# Designing a Helical Binder for a Greasy Groove Edged with Charge

The target is a DUF7344 domain-containing protein from Halopiger; DUF marks a domain of unknown function. The binder is a minibinder of 73 residues. Structures and binding outcomes alike come from computer prediction, not laboratory tests, and whether any of these designs really binds is unknown.

Target sequence: MSPDDHLFRALSHPYRRHAIAALASTNSMTLRDVSNTVVSRTYGAPLTDVPSDAVTDVYLSLVHVHVPLLEDAGLLEYDPHRERIEAVDLEGAMRLLSVVADDRSPVGSAR

Starting binder sequence: SRSLEEIAESGYRIFQEMAREQLREVFEKAKKKGMSPEEIEKAFKALKQNLEFFMKLIEAYLKRKEEEEEEEQ

Co-folded model of the target and the binder:
Amino acid sequence: MSPDDHLFRALSHPYRRHAIAALASTNSMTLRDVSNTVVSRTYGAPLTDVPSDAVTDVYLSLVHVHVPLLEDAGLLEYDPHRERIEAVDLEGAMRLLSVVADDRSPVGSAR
Amino acid sequence: SRSLEEIAESGYRIFQEMAREQLREVFEKAKKKGMSPEEIEKAFKALKQNLEFFMKLIEAYLKRKEEEEEEEQ
Repeated sequence: MSPDDHLFRALSHPYRRHAIAALASTNSMTLRDVSNTVVSRTYGAPLTDVPSDAVTDVYLSLVHVHVPLLEDAGLLEYDPHRERIEAVDLEGAMRLLSVVADDRSPVGSAR
Repeated sequence: SRSLEEIAESGYRIFQEMAREQLREVFEKAKKKGMSPEEIEKAFKALKQNLEFFMKLIEAYLKRKEEEEEEEQ
């Protein structure tokens, strides 16, 4: 799979985009902190306002689908023993996201 | 080094794969969790917004590559 294909696949899901953006600013986060950030950004709300089964669904999808996909793409590394995610090479992804960035916030609060 | 045409074809193929997969996820979630018509409509709107965003991503990437090739002349 070419580098372009890995990048397109990595950026095709909003959870993965939120995770990448969070790690680009922090370089290192726990899996739980990544998940909490993805939830808040996805729902446009504090974590405490999001139903607990929705929070759990995001966490499980990150650990089983999204983090493995991002790791396979070479964008991050996951240490399951420490439950920490480290940024590896996010510059290309962030550069592309910044070109498109203004309209990536699909969840708006009602008035 | 891949041509702009090859990159565009790959982006289109990945777009089709993600659209199919993400549509399937909405339908499976609706069946499994018993979503209301309003919840299903919101899920489709979010999917549509994501697909539109991804098309913009592909277009931005191709434009950047085209500019890079022109600058190398």

The site poses a mixed chemical problem. The target's Phe8, Leu11, Leu96, Leu97 and Val100 form a nonpolar surface, which calls for greasy side chains. Around it sit acids (Asp4, Asp5, Asp57) and bases (Arg9, Arg17, Arg95, Arg104), which call for partners of opposite charge.

The starting binder met this with two helices. Helix 1 was largely polar: Glu17 formed a salt bridge with the target's Arg9, Lys33 formed one with Asp57, and Gln22 hydrogen-bonded to the backbone of Ser12. Helix 2 brought the grease, with Phe53, Phe54, Leu57 and Ile58 against the nonpolar surface and Tyr61 reaching Asp4. Each candidate below changed the running best, which at first was this design.

## 1. Glutamate 17 to alanine, asparagine 50 to arginine

If glutamate 17 to alanine and asparagine 50 to arginine went ahead, the running best would remain by far the better binder of the target, the model predicted. It therefore stayed in place. Glu17, on helix 1, had paired with the target's Arg9; Asn50, on helix 2, had hydrogen-bonded to Arg17 and the Ser12 backbone and packed against Pro14. The new complex was not modelled reliably enough to read replacement contacts. Losing the negative charge opposite Arg9 probably hurt.

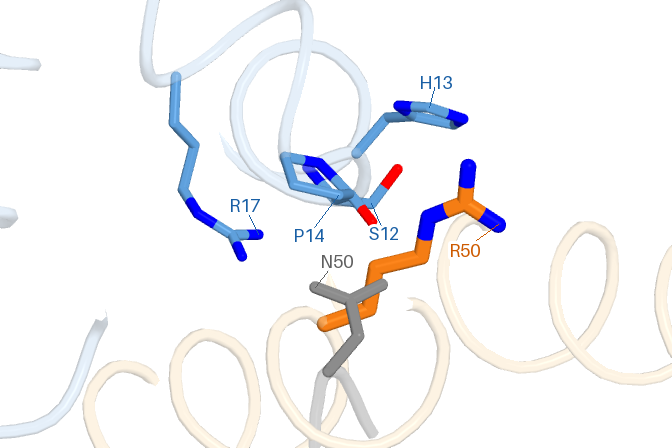
Asparagine 50 to arginine, laid onto the earlier pose near the target's Ser12, His13, Pro14 and Arg17, with the old side chain gray, the new one orange and the target's residues blue. The close-ups each come from a single predicted structure, whose polar contacts are dashed; only those that persist from model to model count as bonds in the text.

## 2. Glutamate 25 to tyrosine, asparagine 50 to glutamine

Relative to the running best, glutamate 25 to tyrosine and asparagine 50 to glutamine were predicted to weaken the association with the target greatly. Neither was kept. On helix 1, Glu25 had only grazed the target's His13, and Tyr25 found no lasting contact. On helix 2, Gln50 still packed against Pro14 but lost the hydrogen bonds to Arg17 and the Ser12 backbone. The unchanged Gln22 also lost its hydrogen bond to that backbone, which may have added to the damage.

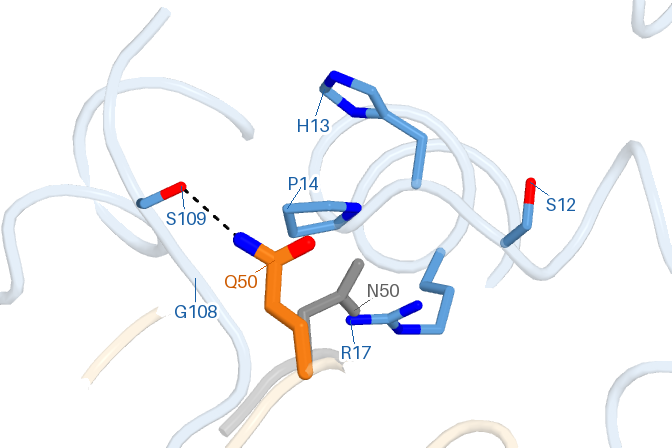
Asparagine 50 to glutamine, shown near the target's Ser12, His13, Pro14 and Arg17.

## 3. Phenylalanine 53 to tryptophan, phenylalanine 54 to leucine

Introducing phenylalanine 53 to tryptophan and phenylalanine 54 to leucine into the binder was predicted to decrease its affinity for the target by a large margin. The running best was unchanged. Both positions lie on helix 2. Trp53 kept Phe53's contacts with the target's Arg17, Leu97 and Val100, but exchanged Arg104 for Gly108. Leu54 still met Ser12 but lost Phe8. A plausible reason is that leucine, smaller and not aromatic, filled the greasy surface less well than phenylalanine.

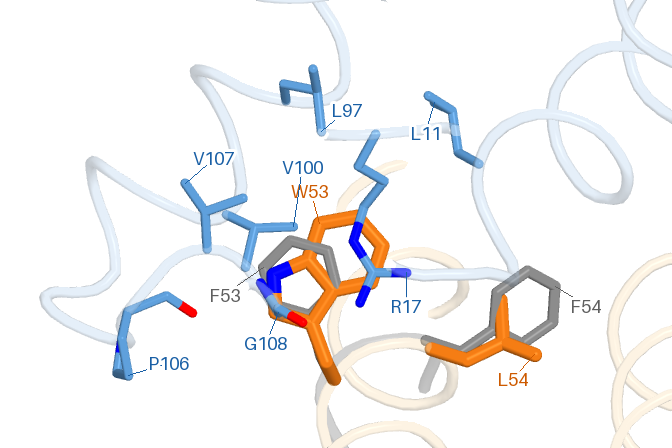
Phenylalanine 53 to tryptophan and phenylalanine 54 to leucine, shown near the target's Leu11, Arg17, Leu97 and Val100.

## 4. Glutamine 22 to leucine, glutamate 25 to aspartate, phenylalanine 53 to tryptophan

With glutamine 22 to leucine, glutamate 25 to aspartate and phenylalanine 53 to tryptophan in place, predicted binding fell sharply. The candidate was dropped. Gln22 had hydrogen-bonded to the backbone of the target's Ser12; Leu22 made no steady contact. Asp25 gained nothing at His13. Trp53 touched Leu11, Arg17, Leu97 and Val100, but no longer Arg104. The likeliest cost was at position 22, where a leucine side chain cannot form a hydrogen bond.

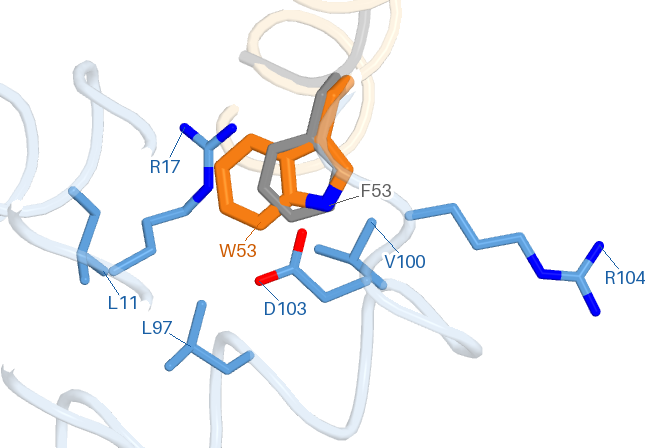
Phenylalanine 53 to tryptophan, shown near the target's Leu11, Arg17, Leu97 and Val100.

## 5. Lysine 56 to phenylalanine, tyrosine 61 to methionine

If lysine 56 to phenylalanine and tyrosine 61 to methionine went ahead, the running best would be matched as a binder of the target, according to the prediction. With no clear gain, the changes were not carried forward. On helix 2, Phe56 kept Lys56's packing against the target's Val100 and added Arg104. Met61 lost Tyr61's hydrogen bond to Asp4 and its contact with Leu7, but still packed against Asp4, Phe8 and Leu96. Elsewhere, Ser10 gained packing on Phe8 and Arg2 lost it on Ser2. Gains and losses perhaps cancelled.

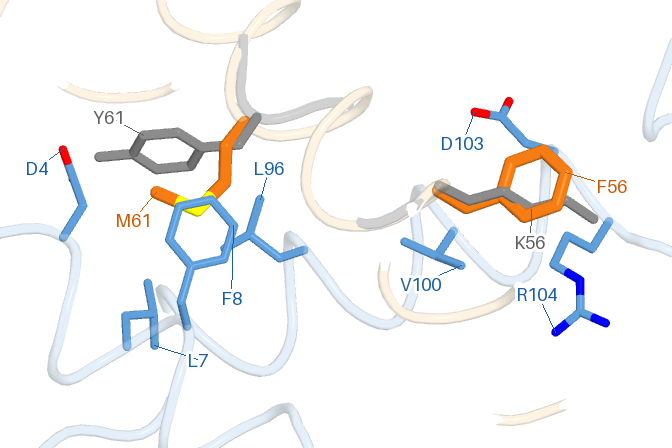
Tyrosine 61 to methionine and lysine 56 to phenylalanine, shown near the target's Asp4, Phe8, Leu96, Val100 and Arg104.

## 6. Glutamate 17 to lysine, asparagine 50 to glutamine, phenylalanine 53 to tyrosine

Relative to the running best, glutamate 17 to lysine, asparagine 50 to glutamine and phenylalanine 53 to tyrosine were predicted to weaken the association with the target severely. All three were set aside. Lys17 put a positive charge close to the target's Arg9, where Glu17 had made a salt bridge; that repulsion is a likely contributor. Gln50 held Pro14 and Arg17 but lost the Ser12 backbone. Tyr53 exchanged Arg104 for Asp103. Phe54 gained Leu11, while Ile14 lost Arg9.

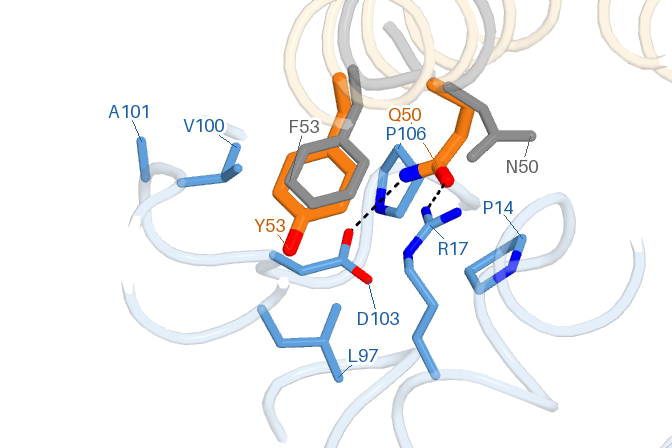
Phenylalanine 53 to tyrosine and asparagine 50 to glutamine, shown near the target's Pro14, Arg17, Leu97, Val100 and Asp103.

## 7. Glycine 11 to arginine, lysine 33 to isoleucine, alanine 60 to glycine

Introducing glycine 11 to arginine, lysine 33 to isoleucine and alanine 60 to glycine into the binder was predicted to decrease its affinity for the target. The running best stood. On helix 1, Arg11 gained a salt bridge with the target's Asp5 and packing on Phe8, but Ile33 lost the salt bridge with Asp57. On helix 2, Gly60 kept only a slight touch on Val99. Arg64 gained contacts with Ser98 and Val99, while Arg2 lost its contacts with Ser2 and Asp4. The lost charge pairings may have outweighed the new one.

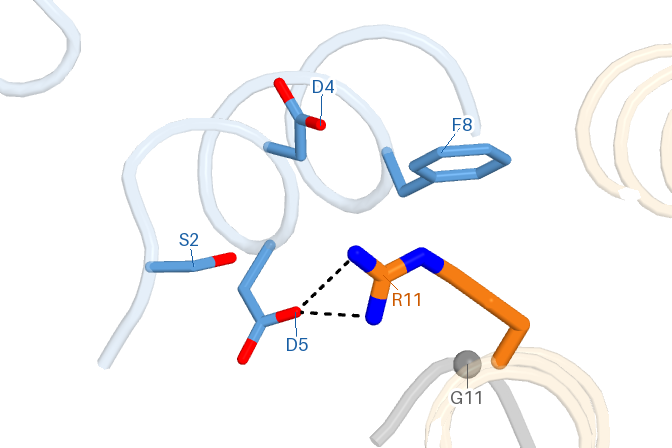
Glycine 11 to arginine, shown near the target's Ser2, Asp4, Asp5 and Phe8.

## 8. Glutamate 25 to leucine, asparagine 50 to lysine, tyrosine 61 to phenylalanine

With glutamate 25 to leucine, asparagine 50 to lysine and tyrosine 61 to phenylalanine in place, predicted binding fell steeply. None was adopted. Before the changes, Glu25 had brushed the target's His13, Asn50 had bonded to Arg17 and the Ser12 backbone, and Tyr61 had hydrogen-bonded to Asp4 amid nonpolar neighbors. The model gave no dependable arrangement for the new side chains. A positive charge at position 50, near Arg17, is a plausible source of trouble, but the combination does not isolate it.

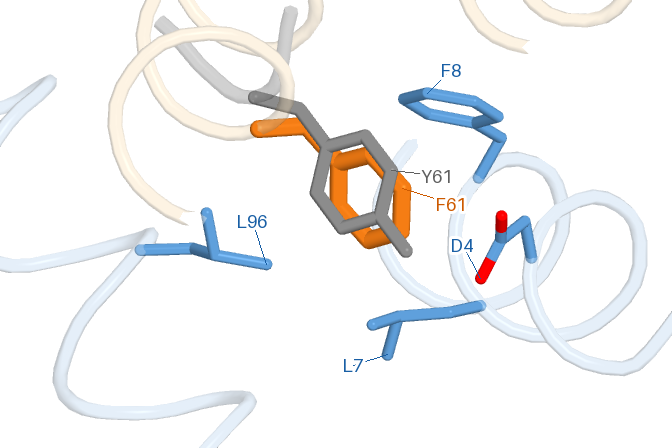
Tyrosine 61 to phenylalanine, shown near the target's Asp4, Leu7, Phe8 and Leu96.

## 9. Isoleucine 7 to valine, glutamine 22 to methionine, phenylalanine 53 to aspartate

If isoleucine 7 to valine, glutamine 22 to methionine and phenylalanine 53 to aspartate went ahead, the running best would be much the better binder of the target, by prediction. It was retained. Val7 preserved the helix 1 contact with the target's Phe8, but Met22 lost the hydrogen bond to the Ser12 backbone. Asp53 kept only Val100 from Phe53's four contacts. Phe54 gained Leu11 and Leu57 gained Leu97. A small, charged side chain was probably a poor substitute for an aromatic ring here.

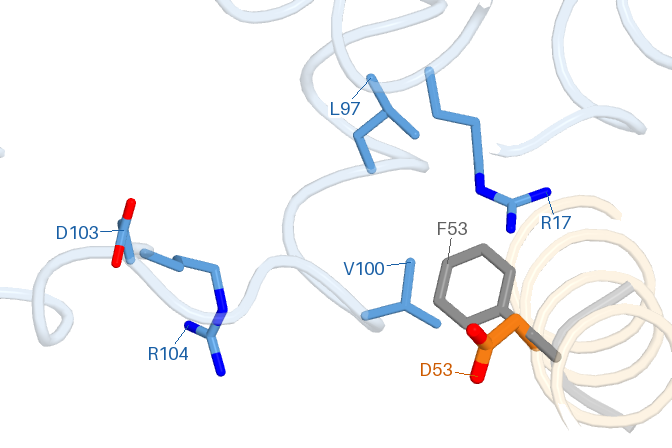
Phenylalanine 53 to aspartate, shown near the target's Arg17, Leu97, Val100 and Arg104.

## 10. Isoleucine 14 to alanine, phenylalanine 53 to tyrosine

Relative to the running best, isoleucine 14 to alanine and phenylalanine 53 to tyrosine were predicted to weaken the association with the target. The pair was not kept. On helix 1, Ile14 had packed against the target's Asp5, Phe8 and Arg9; Ala14 reached only Phe8, as might be expected of a smaller side chain. Tyr53 exchanged Arg104 for Pro106. Ser10 gained contacts with Phe8 and the Asp5 backbone, and Phe54 gained Leu11, but these did not rescue the prediction.

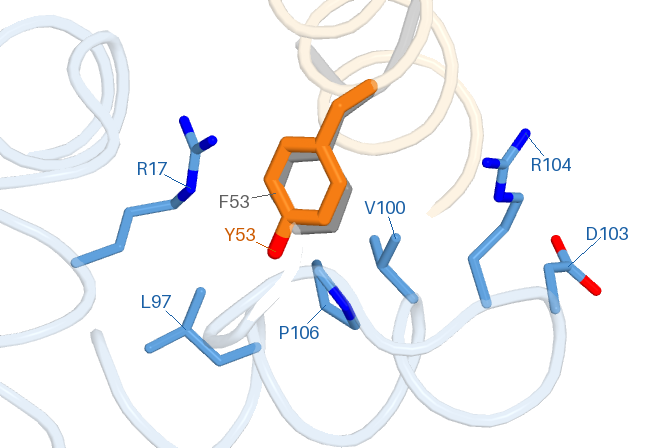
Phenylalanine 53 to tyrosine, shown near the target's Arg17, Leu97, Val100, Arg104 and Pro106.

## 11. Isoleucine 7 to valine, phenylalanine 53 to tyrosine, leucine 57 to phenylalanine

Introducing isoleucine 7 to valine, phenylalanine 53 to tyrosine and leucine 57 to phenylalanine into the binder was predicted to decrease its affinity for the target drastically. The running best held its place. Val7 kept the target's Phe8. Tyr53 lost Leu97 and Arg104 while keeping Arg17 and Val100. Phe57, also on helix 2, retained Leu11 and Leu96 and added Val100. These modest exchanges do not explain so large a drop.

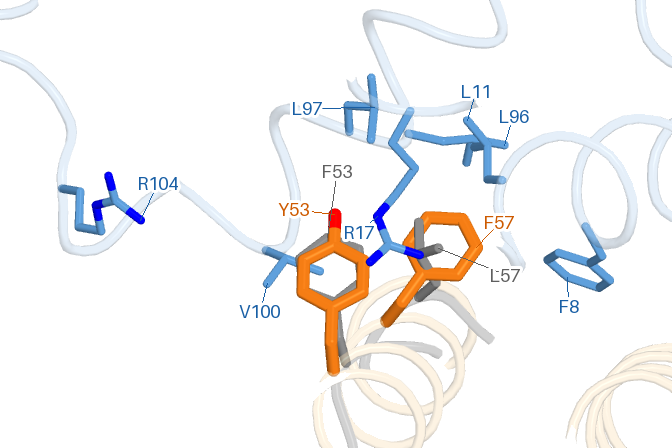
Leucine 57 to phenylalanine and phenylalanine 53 to tyrosine, shown near the target's Leu11, Arg17, Leu96, Leu97 and Val100.

## 12. Lysine 33 to tyrosine, arginine 64 to glutamate

With lysine 33 to tyrosine and arginine 64 to glutamate in place, predicted binding rose. Both changes were carried forward in a new running best. On helix 1, Tyr33 replaced Lys33's salt bridge with the target's Asp57 by a hydrogen bond to the same residue. On helix 2, Arg64 had made no steady contact, whereas Glu64 formed a salt bridge with Arg95; this pairing of opposite charges probably helped. Lys29 also gained a hydrogen bond to Tyr15, and Lys32 a salt bridge with Asp57.

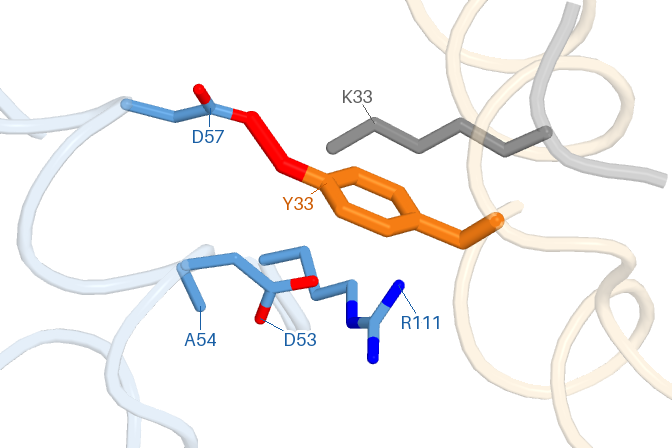
Lysine 33 to tyrosine, shown near the target's Asp53, Ala54, Asp57 and Arg111.

## 13. Glutamate 17 to tyrosine, tyrosine 33 to lysine, methionine 35 to aspartate

If glutamate 17 to tyrosine, tyrosine 33 to lysine and methionine 35 to aspartate went ahead, the running best would be the better binder of the target, the model predicted. It was left as it was. Tyr17 lost the salt bridge with the target's Arg9, and Lys33 lost the hydrogen bond to Asp57 without recovering a salt bridge. Position 35, in the loop, had no steady contact before or after. Lys29 lost Tyr15, Arg2 lost Asp5 and Ile7 lost Asp4; new packing by Ser10 on Phe8 and Lys56 on Val100 seemingly did not compensate.

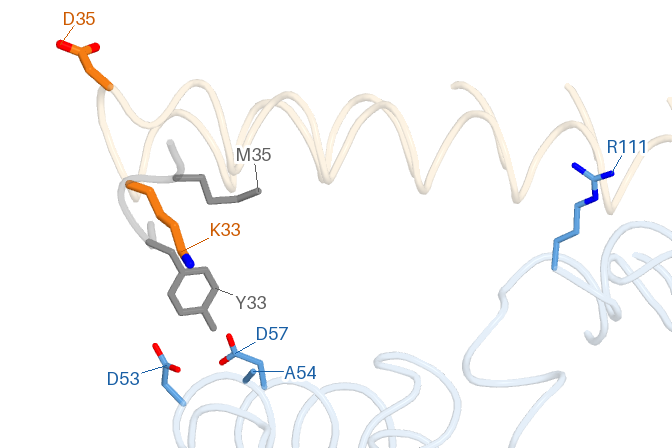
Tyrosine 33 to lysine and methionine 35 to aspartate, shown near the target's Asp53, Ala54, Asp57 and Arg111.

## 14. Isoleucine 7 to valine, methionine 18 to alanine, asparagine 50 to histidine

Relative to the running best, isoleucine 7 to valine, methionine 18 to alanine and asparagine 50 to histidine were predicted to strengthen the association with the target. All three entered a new running best. Val7 kept the target's Asp4 and Phe8, while Ala18 merely grazed Ser12. His50 kept Pro14 but gave up the hydrogen bonds to Arg17 and the Ser12 backbone. On helix 2, Phe54 gained Leu11, Lys56 gained Val100, and Leu57 exchanged Phe8 for Leu97. The improved nonpolar packing may have helped, but no single change can claim the gain.

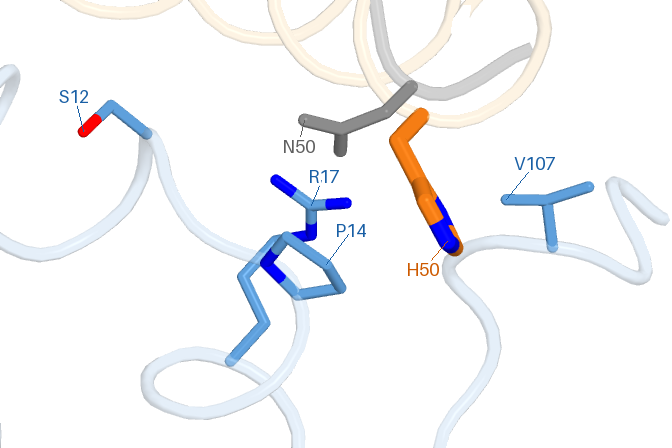
Asparagine 50 to histidine, shown near the target's Ser12, Pro14, Arg17 and Val107.

## 15. Arginine 2 to valine, lysine 32 to leucine, glutamate 64 to methionine

Introducing arginine 2 to valine, lysine 32 to leucine and glutamate 64 to methionine into the binder was predicted to decrease its affinity for the target. The running best was kept. In the N-terminal loop, Arg2 had paired with the target's Asp4 and Asp5 and hydrogen-bonded to Ser2; Val2 only skimmed Asp4. Leu32 lost Asp57, and Met64 packed on Arg95 without a salt bridge. Lys29 lost Tyr15 and Leu57 lost Leu11. Removing three charged partners together is the likely problem.

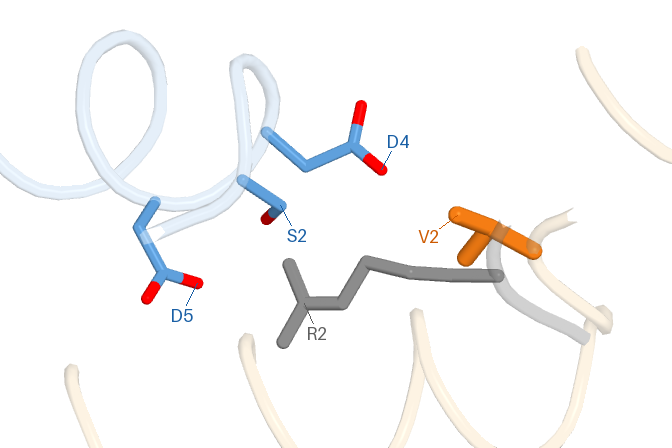
Arginine 2 to valine, shown near the target's Ser2, Asp4 and Asp5.

## 16. Phenylalanine 54 to valine, lysine 56 to glutamate, isoleucine 58 to tyrosine

With phenylalanine 54 to valine, lysine 56 to glutamate and isoleucine 58 to tyrosine in place, predicted binding fell by a wide margin. The changes were rejected. On helix 2, Val54 kept the target's Phe8 and Ser12 but lost Leu11, perhaps because it is smaller. Glu56 exchanged Val100 for a salt bridge with Arg104, and Tyr58 still packed on Phe8. Leu57 gained Phe8 and Lys65 gained Asp4, but Arg2 lost its Asp4 salt bridge and Val7 lost both its contacts.

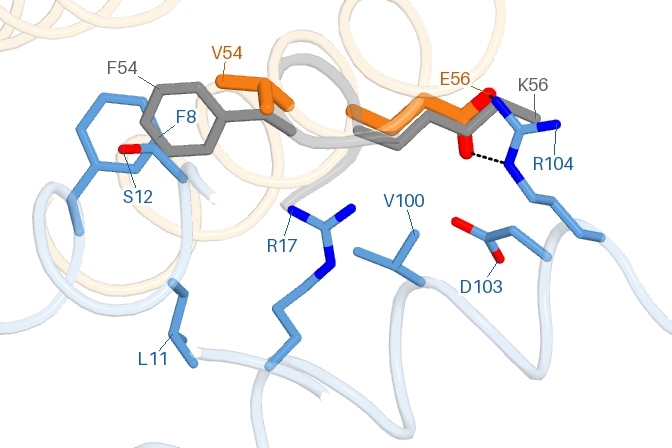
Phenylalanine 54 to valine and lysine 56 to glutamate, shown near the target's Phe8, Leu11, Ser12, Val100 and Arg104.

## The overall best

The best design was the running best from candidate 14. It combined valine 7, alanine 18, tyrosine 33, histidine 50 and glutamate 64, and was predicted to bind far better than the starting design, with a confidently modelled interface.

Final binder sequence: SRSLEEVAESGYRIFQEAAREQLREVFEKAKKYGMSPEEIEKAFKALKQHLEFFMKLIEAYLKEKEEEEEEEQ

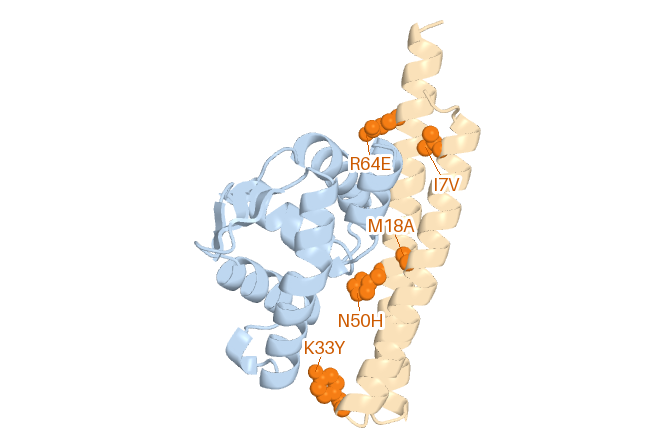
The whole final complex, with the target pale blue, the binder pale orange and the side chains that differ from the start shown as orange spheres.

## What this target wants from a binder

The predictions favor a greasy face on helix 2. Phe53 and Phe54 are the positions to protect: every candidate that replaced either one fared worse, although always alongside other changes. Leu57 and Ile58 complete that face, but their replacements were tested too little to judge alone. Tyr61 looks useful rather than indispensable, since methionine there, together with phenylalanine 56, matched the running best.

Around that face, the predictions favor matched charge and polarity. An acid at position 17 suits the target's Arg9; alanine, lysine and tyrosine all appeared in weaker candidates. Glutamate 64 suits Arg95, while Arg2 and Lys32 suit the acids Asp4, Asp5 and Asp57. Gln22 suits the Ser12 backbone, and both nonpolar replacements accompanied large losses. Tyrosine at position 33 looks better than lysine or isoleucine, again only in combination.

Position 50 teaches caution. Histidine appeared in an improved design despite losing hydrogen bonds, whereas arginine, lysine and glutamine appeared only in much weaker ones. Counting bonds would not have predicted that. Valine 7 also appeared in both strong and weak candidates, so it guarantees nothing. What the predictions advise against is trimming the aromatic residues of helix 2, placing a charge at position 53, or setting a positive charge beside Arg9.